# Nanobody variants against a Paracoccaceae aryl carrier protein

The target is the bifunctional isochorismate lyase/aryl carrier protein/2,3-dihydroxybenzoate-AMP ligase from Paracoccaceae.

Target sequence, possibly a single domain: MSDALLTESATVLDPAQITRDWLEARVSKMIDDEEEIDPEENLLLYGLDSISVMQLISDLRGAGVGLSFAELGQQPTLNKWWNLIAAKLPR

Starting nanobody (VHH), numbered sequentially along the chain: QLQLVESGGGLVQAGGSLRLSCTASGSTYLAGWFRQGPGKEREFVAVINIDLGLTYYVDSVKGRFTISRDNAKNTLYLQMNSLKSEDTAVYYCAASTKPGSRLNYWGKGTRVTVSS

The predicted pose of the binder on its target:
Amino acid sequence: MSDALLTESATVLDPAQITRDWLEARVSKMIDDEEEIDPEENLLLYGLDSISVMQLISDLRGAGVGLSFAELGQQPTLNKWWNLIAAKLPR
Amino acid sequence: QLQLVESGGGLVQAGGSLRLSCTASGSTYLAGWFRQGPGKEREFVAVINIDLGLTYYVDSVKGRFTISRDNAKNTLYLQMNSLKSEDTAVYYCAASTKPGSRLNYWGKGTRVTVSS
Repeated sequence: MSDALLTESATVLDPAQITRDWLEARVSKMIDDEEEIDPEENLLLYGLDSISVMQLISDLRGAGVGLSFAELGQQPTLNKWWNLIAAKLPR
Repeated sequence: QLQLVESGGGLVQAGGSLRLSCTASGSTYLAGWFRQGPGKEREFVAVINIDLGLTYYVDSVKGRFTISRDNAKNTLYLQMNSLKSEDTAVYYCAASTKPGSRLNYWGKGTRVTVSS
């Protein structure tokens, strides 16, 4: 069982590690593409799998950012995902 | 290698409905619909990702169009209701066969003409 499934007891990420570059790197690992991600392109066109998205959601929860599949799916670009995350990061 | 064949296009009056079908020669992972209107670039219409349980639509078709799949038949559908003249286009089915890949298989398209 991965540590991502044991969120409250297993992993506490430093919110300062959650940056735009961090998010871009995580999304790049989810897609099979040699080129840079267009920040305004619809990420759902890349065939993301549920395990990868759940891992992202779990890691964000560990840093205090609560997001759901529905929120990410309704605003499916790198820029919009970052906006959702940044609005919930502690100052 | 994957082949996609669209059907169901035709001439319909504004306010009417059409159901497009796309039959795939094998299993698909991600599937969607695009369209190209006269003198315009191809634009995204709808996508379905079964693994995520997500569908997504361009704003101009939300509430009017519904994407769905029948995995047993390898068939993708687009139910188009309340059609408008601006929906006139060639509609293309597109698919991928593996996670992380963009929609990289395309059909030849089926023409939809909405008359006023």

All structures, and the effect of every change, are predicted by a model rather than measured.

## Design 1: L52S

Predicted binding verdict for L52S in the binder: steady. Binder L52 rests against target L48, S50, V53 and F69, whereas the small, polar serine only grazes S50. Binder Y56 picks up a contact with target Q74, which may offset some of the lost hydrophobic packing. The start remains the running best.

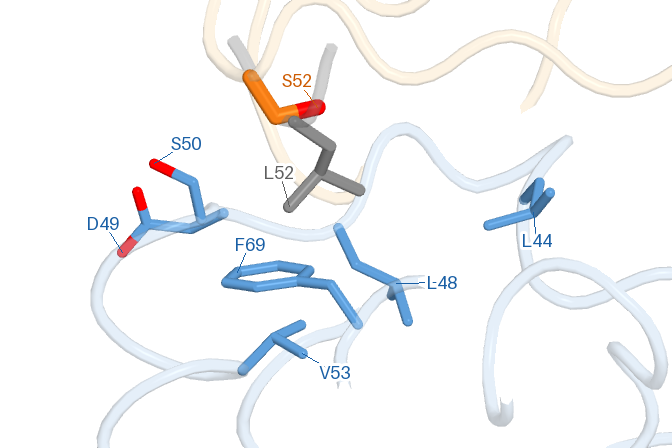
L52S, with the old side chain in gray, the new one in orange, and target residues including L48, S50, V53 and F69 in blue. Each close-up shows one of several predicted models, with close polar atoms joined by dashes; only those that persist from model to model count as bonds in the text.

## Design 2: L52T

Variant L52T yields parity in predicted affinity. Threonine retains the leucine's contacts with target S50 and F69 but not L48 or V53, and binder L30 gains target Y46. Filling this patch completely appears unnecessary, and the change is set aside.

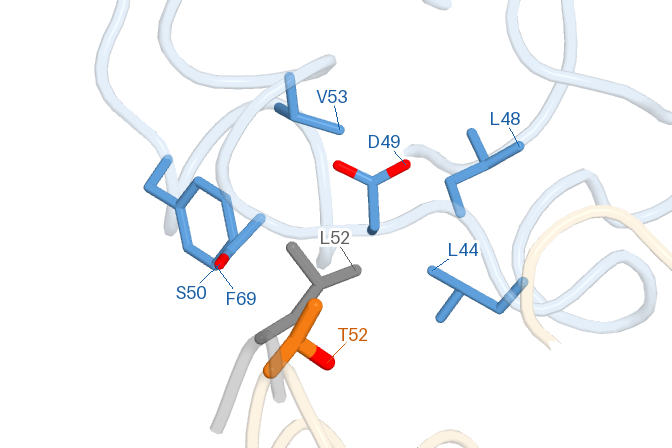
L52T beside target L48, S50, V53 and F69.

## Design 3: V47Y+R102V

By the model's reckoning, the V47Y+R102V variant is a weaker binder than the running best. Beforehand, binder V47 touches target L45, while binder R102 forms a salt bridge with target E41 and both lies against and hydrogen-bonds to target Y46. The variant cannot be placed reliably, so its contacts are unknown. Tyrosine might crowd the interface, and valine cannot supply arginine's charge, but neither cause is isolated. Both changes are dropped.

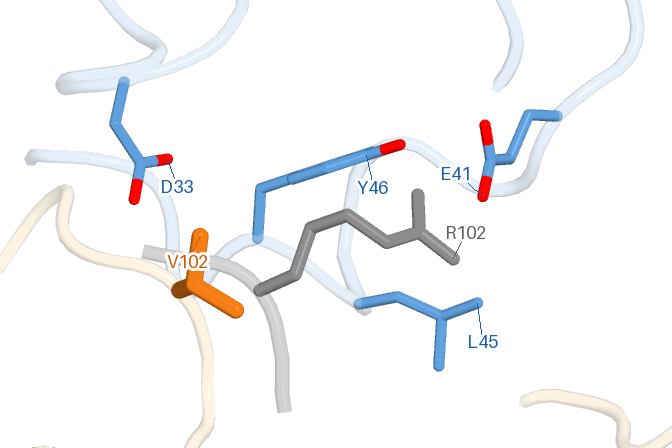
R102V with target D33, E41, L45 and Y46.

## Design 4: L52M+K98G

Incorporating L52M+K98G is expected to leave affinity about the same. Methionine, also hydrophobic, covers target L48, S50, V53 and F69 as leucine does. Glycine removes binder K98's salt bridge with target D32, while binder L54 and Y56 gain target F69 and Q74, respectively. Either the bridge contributes little or the added packing compensates. The start stays the running best.

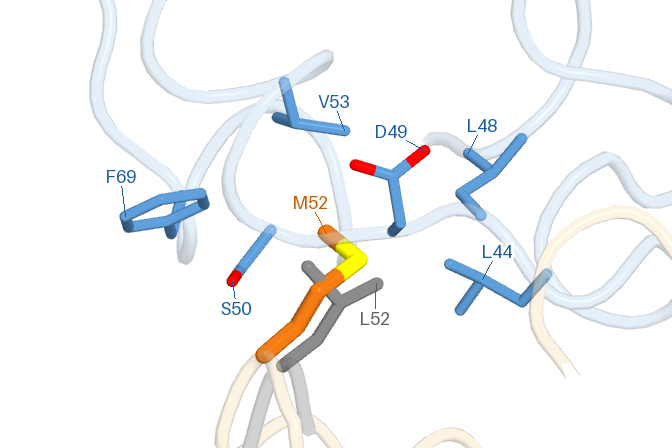
L52M among target L48, S50, V53 and F69.

## Design 5: P99V

Modelled engagement of the target by the P99V variant intensifies. Proline only brushes target Y46, G47 and D49, whereas valine settles against D49. Binder G100 and S101 lose their backbone hydrogen bonds to target Y46, S101 bonds to target G47 instead, and binder L30 gains packing against target Y46. Removing the proline ring may let the loop fit the target backbone better. P99V is carried forward.

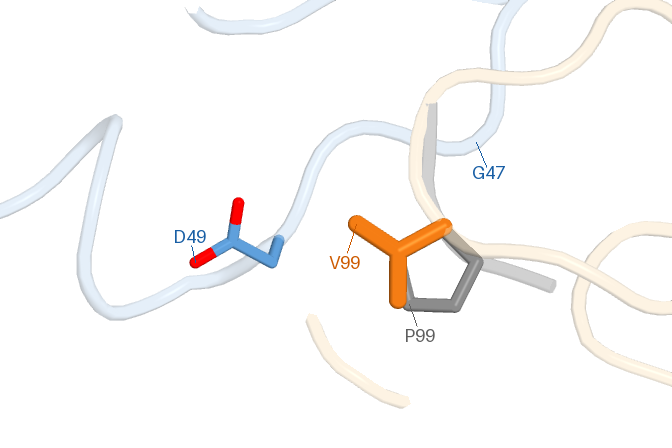
P99V next to target G47 and D49.

## Design 6: Y29F+K98R

Predicted binding verdict for Y29F+K98R: greatly improved. Phenylalanine gives up the tyrosine's hydrogen bond to the backbone of target L48, but extends its packing from target G47 and L48 to D49. Binder K98 only skims target G47 in the running best, whereas arginine forms a salt bridge with target D32. Target L45 also gains binder R102 and loses binder V47. Either ring fit or charge pairing could be responsible, and this design cannot separate them. Both changes enter the running best.

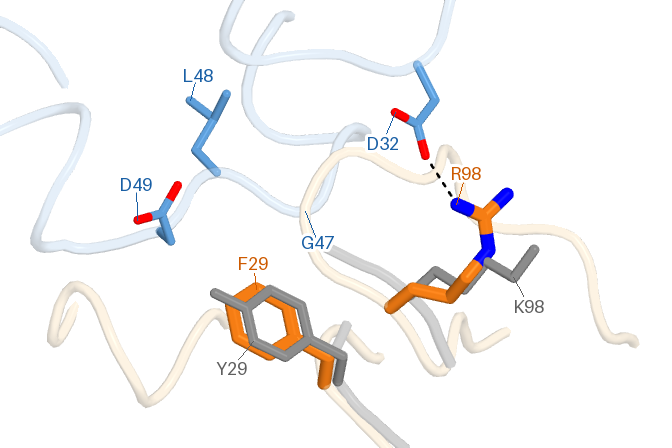
Y29F+K98R with target D32, G47, L48 and D49.

## Design 7: A31M+N49S

Variant A31M+N49S brings a loss of predicted affinity. Neither alanine nor methionine at binder position 31 keeps lasting contact with the target. Binder N49 hydrogen-bonds to the backbone of target L48, which the shorter serine scarcely reaches. That missing bond is the likelier cause, though the changes are not separated here. Neither is kept.

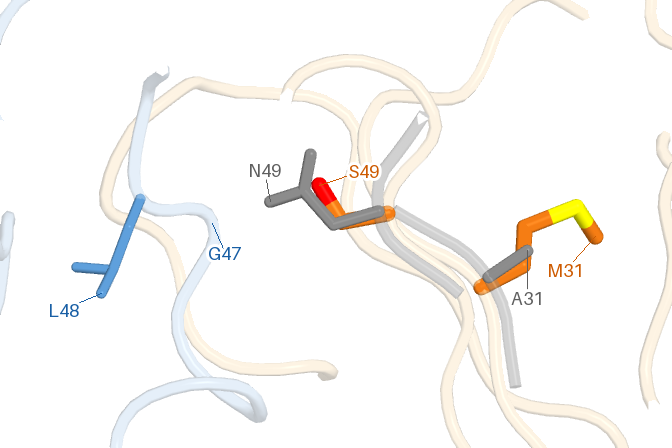
A31M+N49S with target G47 and L48.

## Design 8: N49H

By the model's reckoning, N49H makes a far weaker binder than the running best. Histidine retains the hydrogen bond to the backbone of target L48, adds another to that of target Y46, and presses against L48. However, binder L30 loses target G47. The added contacts do not explain so large a drop, though the bulkier ring may disturb the fit around the target loop. N49 stays.

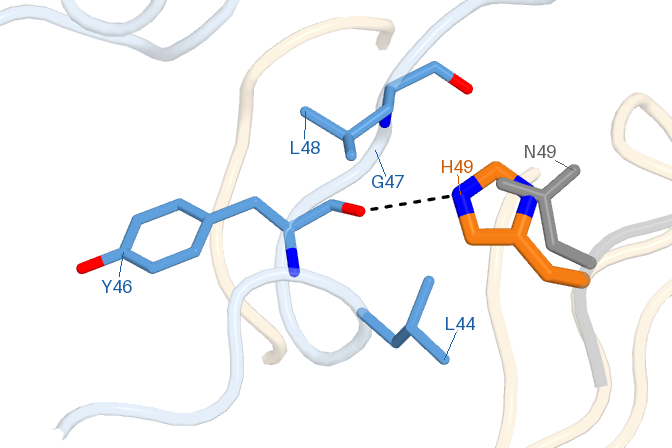
N49H beside target L44, Y46, G47 and L48.

## Design 9: R98K

Incorporating R98K is not expected to alter affinity appreciably. Arginine's salt bridge with target D32 disappears, and lysine makes only glancing contact with target G47. As in design 4, the bridge appears dispensable, which points to Y29F as the main source of the gain in design 6. The running best retains R98.

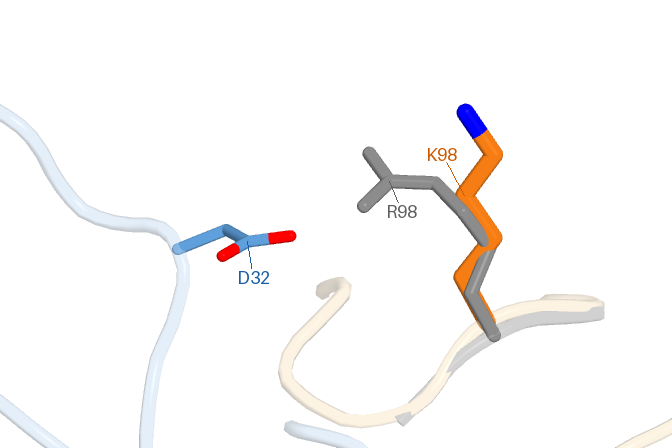
R98K with target D32.

## Design 10: I50E

Predicted engagement of the target strengthens with I50E. Neither isoleucine nor glutamate at binder position 50 touches the target consistently, so the contacts do not explain the gain. An indirect effect on the neighbouring binder residues N49 and D51 is possible but speculative. I50E joins the running best.

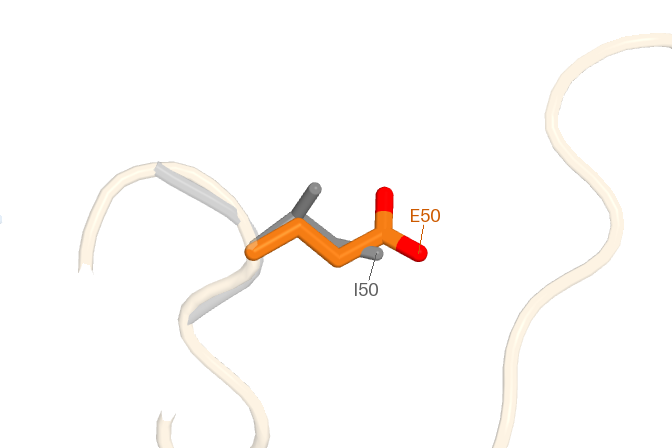
I50E, with no target residue near enough to be drawn.

## Design 11: L54I

Computed binding verdict for L54I: steady. Binder L54 lies at the edge of contact with target L44, F69 and G73, while isoleucine sits more firmly against L44. These hydrophobic side chains have the same size and appear interchangeable here. L54 remains in the running best.

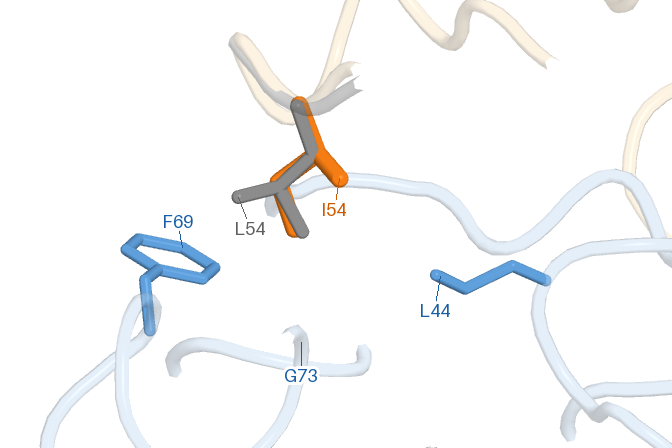
L54I near target L44, F69 and G73.

## Design 12: G100A+S101P

Variant G100A+S101P brings a large loss of predicted affinity. Binder G100 makes backbone hydrogen bonds with target D32 and G47, and alanine loses both. Proline at binder position 101 touches target G47 but lacks serine's backbone bond to it. Binder L30, R98 and V99 also lose contacts, and gains elsewhere, including a salt bridge from binder R102 to target D33, do not compensate.

Alanine disfavors some conformations open to glycine, and proline has no amide hydrogen to donate, so either could spoil the backbone pairing. Both are discarded.

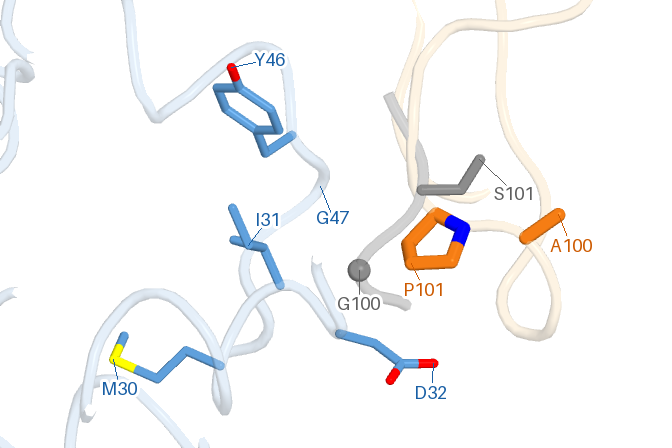
G100A+S101P with target M30, I31, D32, Y46 and G47.

## Design 13: N49S

The model rates the N49S variant a far weaker binder than the running best. The hydrogen bond to the backbone of target L48 is lost, this time through a single change. Binder L30 also leaves target Y46 and G47, and binder S101 loses its bond to target G47. New packing by binder V47 and L54 on target L45 and L44, respectively, does not make up for this. Together with design 8, this suggests that asparagine has the length and shape to hold the target loop in place. N49 is retained.

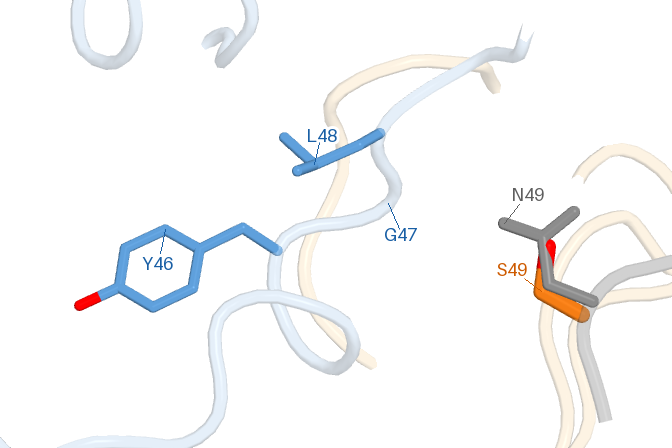
N49S beside target Y46, G47 and L48.

## Design 14: D51M+S101M

Incorporating D51M+S101M is predicted to reduce affinity sharply. Binder D51 hydrogen-bonds to the backbone and side chain of target S50, whereas methionine merely brushes target D49 and S50. At binder position 101, methionine preserves the backbone bond to target G47, and binder L103 gains packing against target L45. Losing the carboxylate's bonds is the more plausible cause, although a cost from S101M cannot be excluded. Neither change is kept.

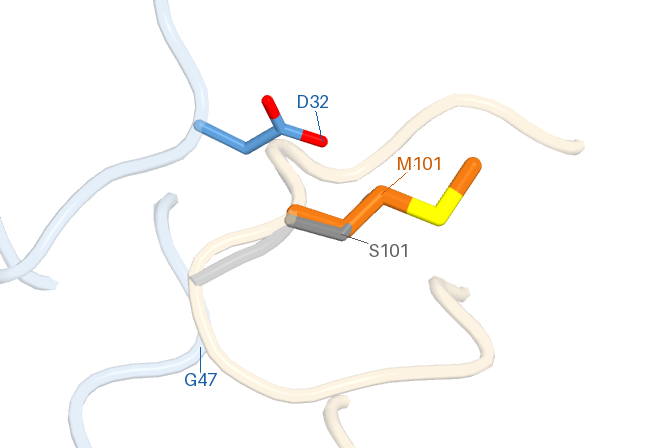
S101M with target D32 and G47.

## Design 15: L54A

Modelled engagement of the target by the L54A variant wanes. Leucine's light contacts with target L44, F69 and G73 vanish with alanine, and target L45 exchanges binder F34 for binder V47. Since isoleucine is tolerated, hydrophobic bulk seems useful here even when loosely packed. The running best is unchanged.

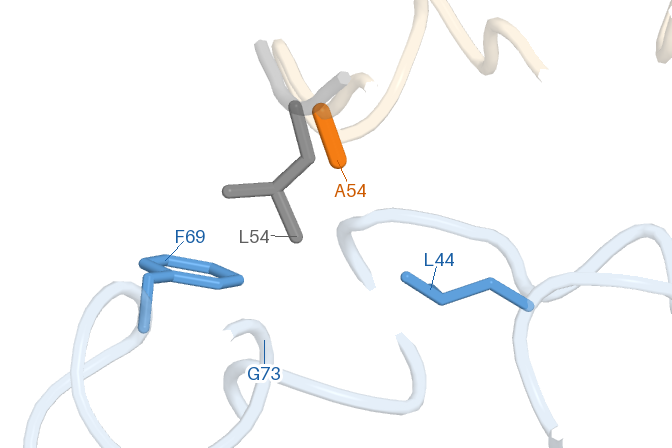
L54A near target L44, F69 and G73.

## Design 16: L30Y+L52I

Predicted binding verdict for L30Y+L52I: much worse. Tyrosine keeps binder L30's packing against target L45, Y46 and G47 and adds hydrogen bonds to their backbones. Isoleucine retains target S50 and F69 but trades L48 and V53 for D49. Binder R102 loses target L45 and gains a hydrogen bond to target Y46.

These contacts do not readily explain the drop. Position 52 tolerates other changes, which casts suspicion on tyrosine's bulk, but neither change is tested alone. Both are dropped.

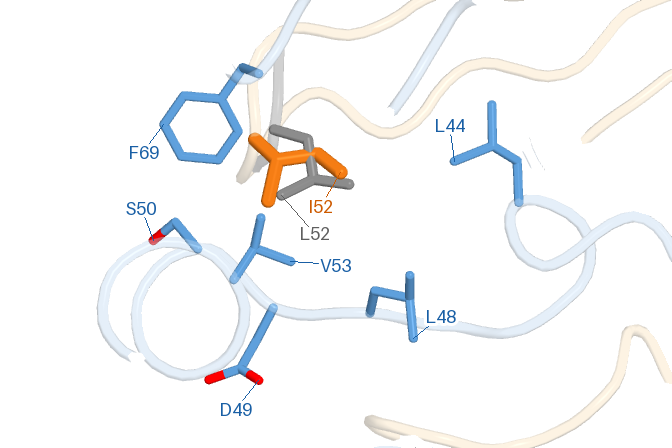
L52I among target L48, D49, S50, V53 and F69.

## Design 17: E50D+V99P

Variant E50D+V99P gives a loss in computed affinity. Binder position 50 has no lasting target contact with either acid. Proline replaces valine's packing against target D49 with faint contacts to target D32, G47 and D49. Binder R102 swaps packing against target L45 for a hydrogen bond to target Y46, and binder V47 regains target L45. Undoing design 5's change plausibly contributes, and neither change is carried forward.

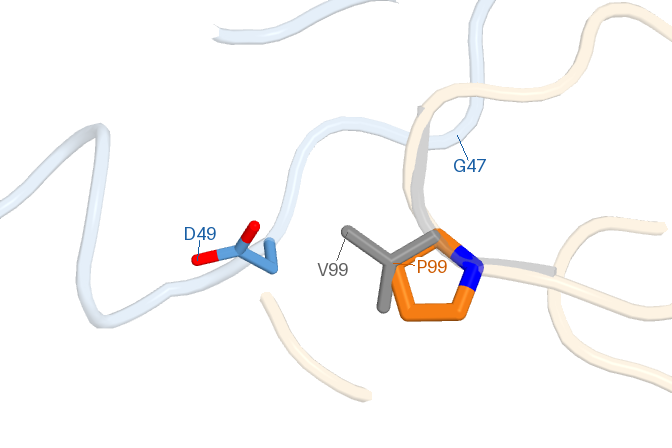
V99P next to target G47 and D49.

## Design 18: V99P

By the model's reckoning, V99P alone gives a weaker binder than the running best. Here proline lies against target D49 just as valine does, so that contact does not explain the difference. Proline's constraint on the backbone better fits designs 5, 17 and 18 together. V99P could thus account for design 17's loss, leaving the effect of E50D unresolved. V99 stays.

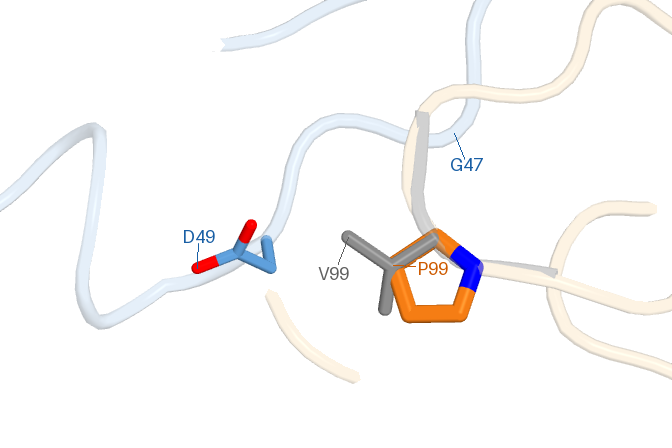
V99P with target G47 and D49.

## The overall best

Design 10 is the overall best. It carries Y29F+I50E+K98R+P99V and is predicted to bind far better than the start, with a confidently modelled interface.

Final sequence: QLQLVESGGGLVQAGGSLRLSCTASGSTFLAGWFRQGPGKEREFVAVINEDLGLTYYVDSVKGRFTISRDNAKNTLYLQMNSLKSEDTAVYYCAASTRVGSRLNYWGKGTRVTVSS

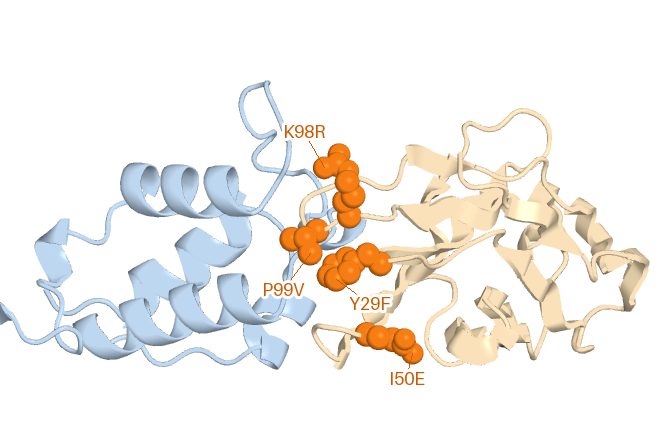
The final complex, with the target in pale blue, the binder in pale orange, and the side chains of Y29F+I50E+K98R+P99V as orange spheres.

## What this target wants from a binder

The predictions favor a close fit along target L44 to S50, with many hydrogen bonds directed at the backbone. Asparagine is preferred at binder position 49, facing target L48, and probably aspartate at 51, facing target S50. Binder G100 pairs backbones with target D32 and G47, binder S101 with target G47, and binder L103 with target L45. This binder loop fares better with valine than proline at 99.

Hydrophobic side chains surround those bonds. Phenylalanine appears preferable to tyrosine at binder position 29, and binder L30 spans target L45 to G47. Binder F34 and F44 cover target L45, while binder V47 and Y56 meet target L44. Binder position 54 favors leucine or isoleucine over alanine, whereas 52 accepts smaller polar residues, at least in the starting design.

Among the binder's charged residues, R102 pairs with target E41, though its contribution is never isolated. Position 98 takes arginine or lysine equally well, and glutamate is favored over isoleucine at 50 for no evident reason.

The predictions argue against serine or histidine at binder position 49, alanine at 54 and proline at 99. They also disfavor V47Y+R102V, G100A+S101P, D51M+S101M and L30Y+L52I as pairs. Overall, they favor preserving the fit to the target backbone over simply adding contacts.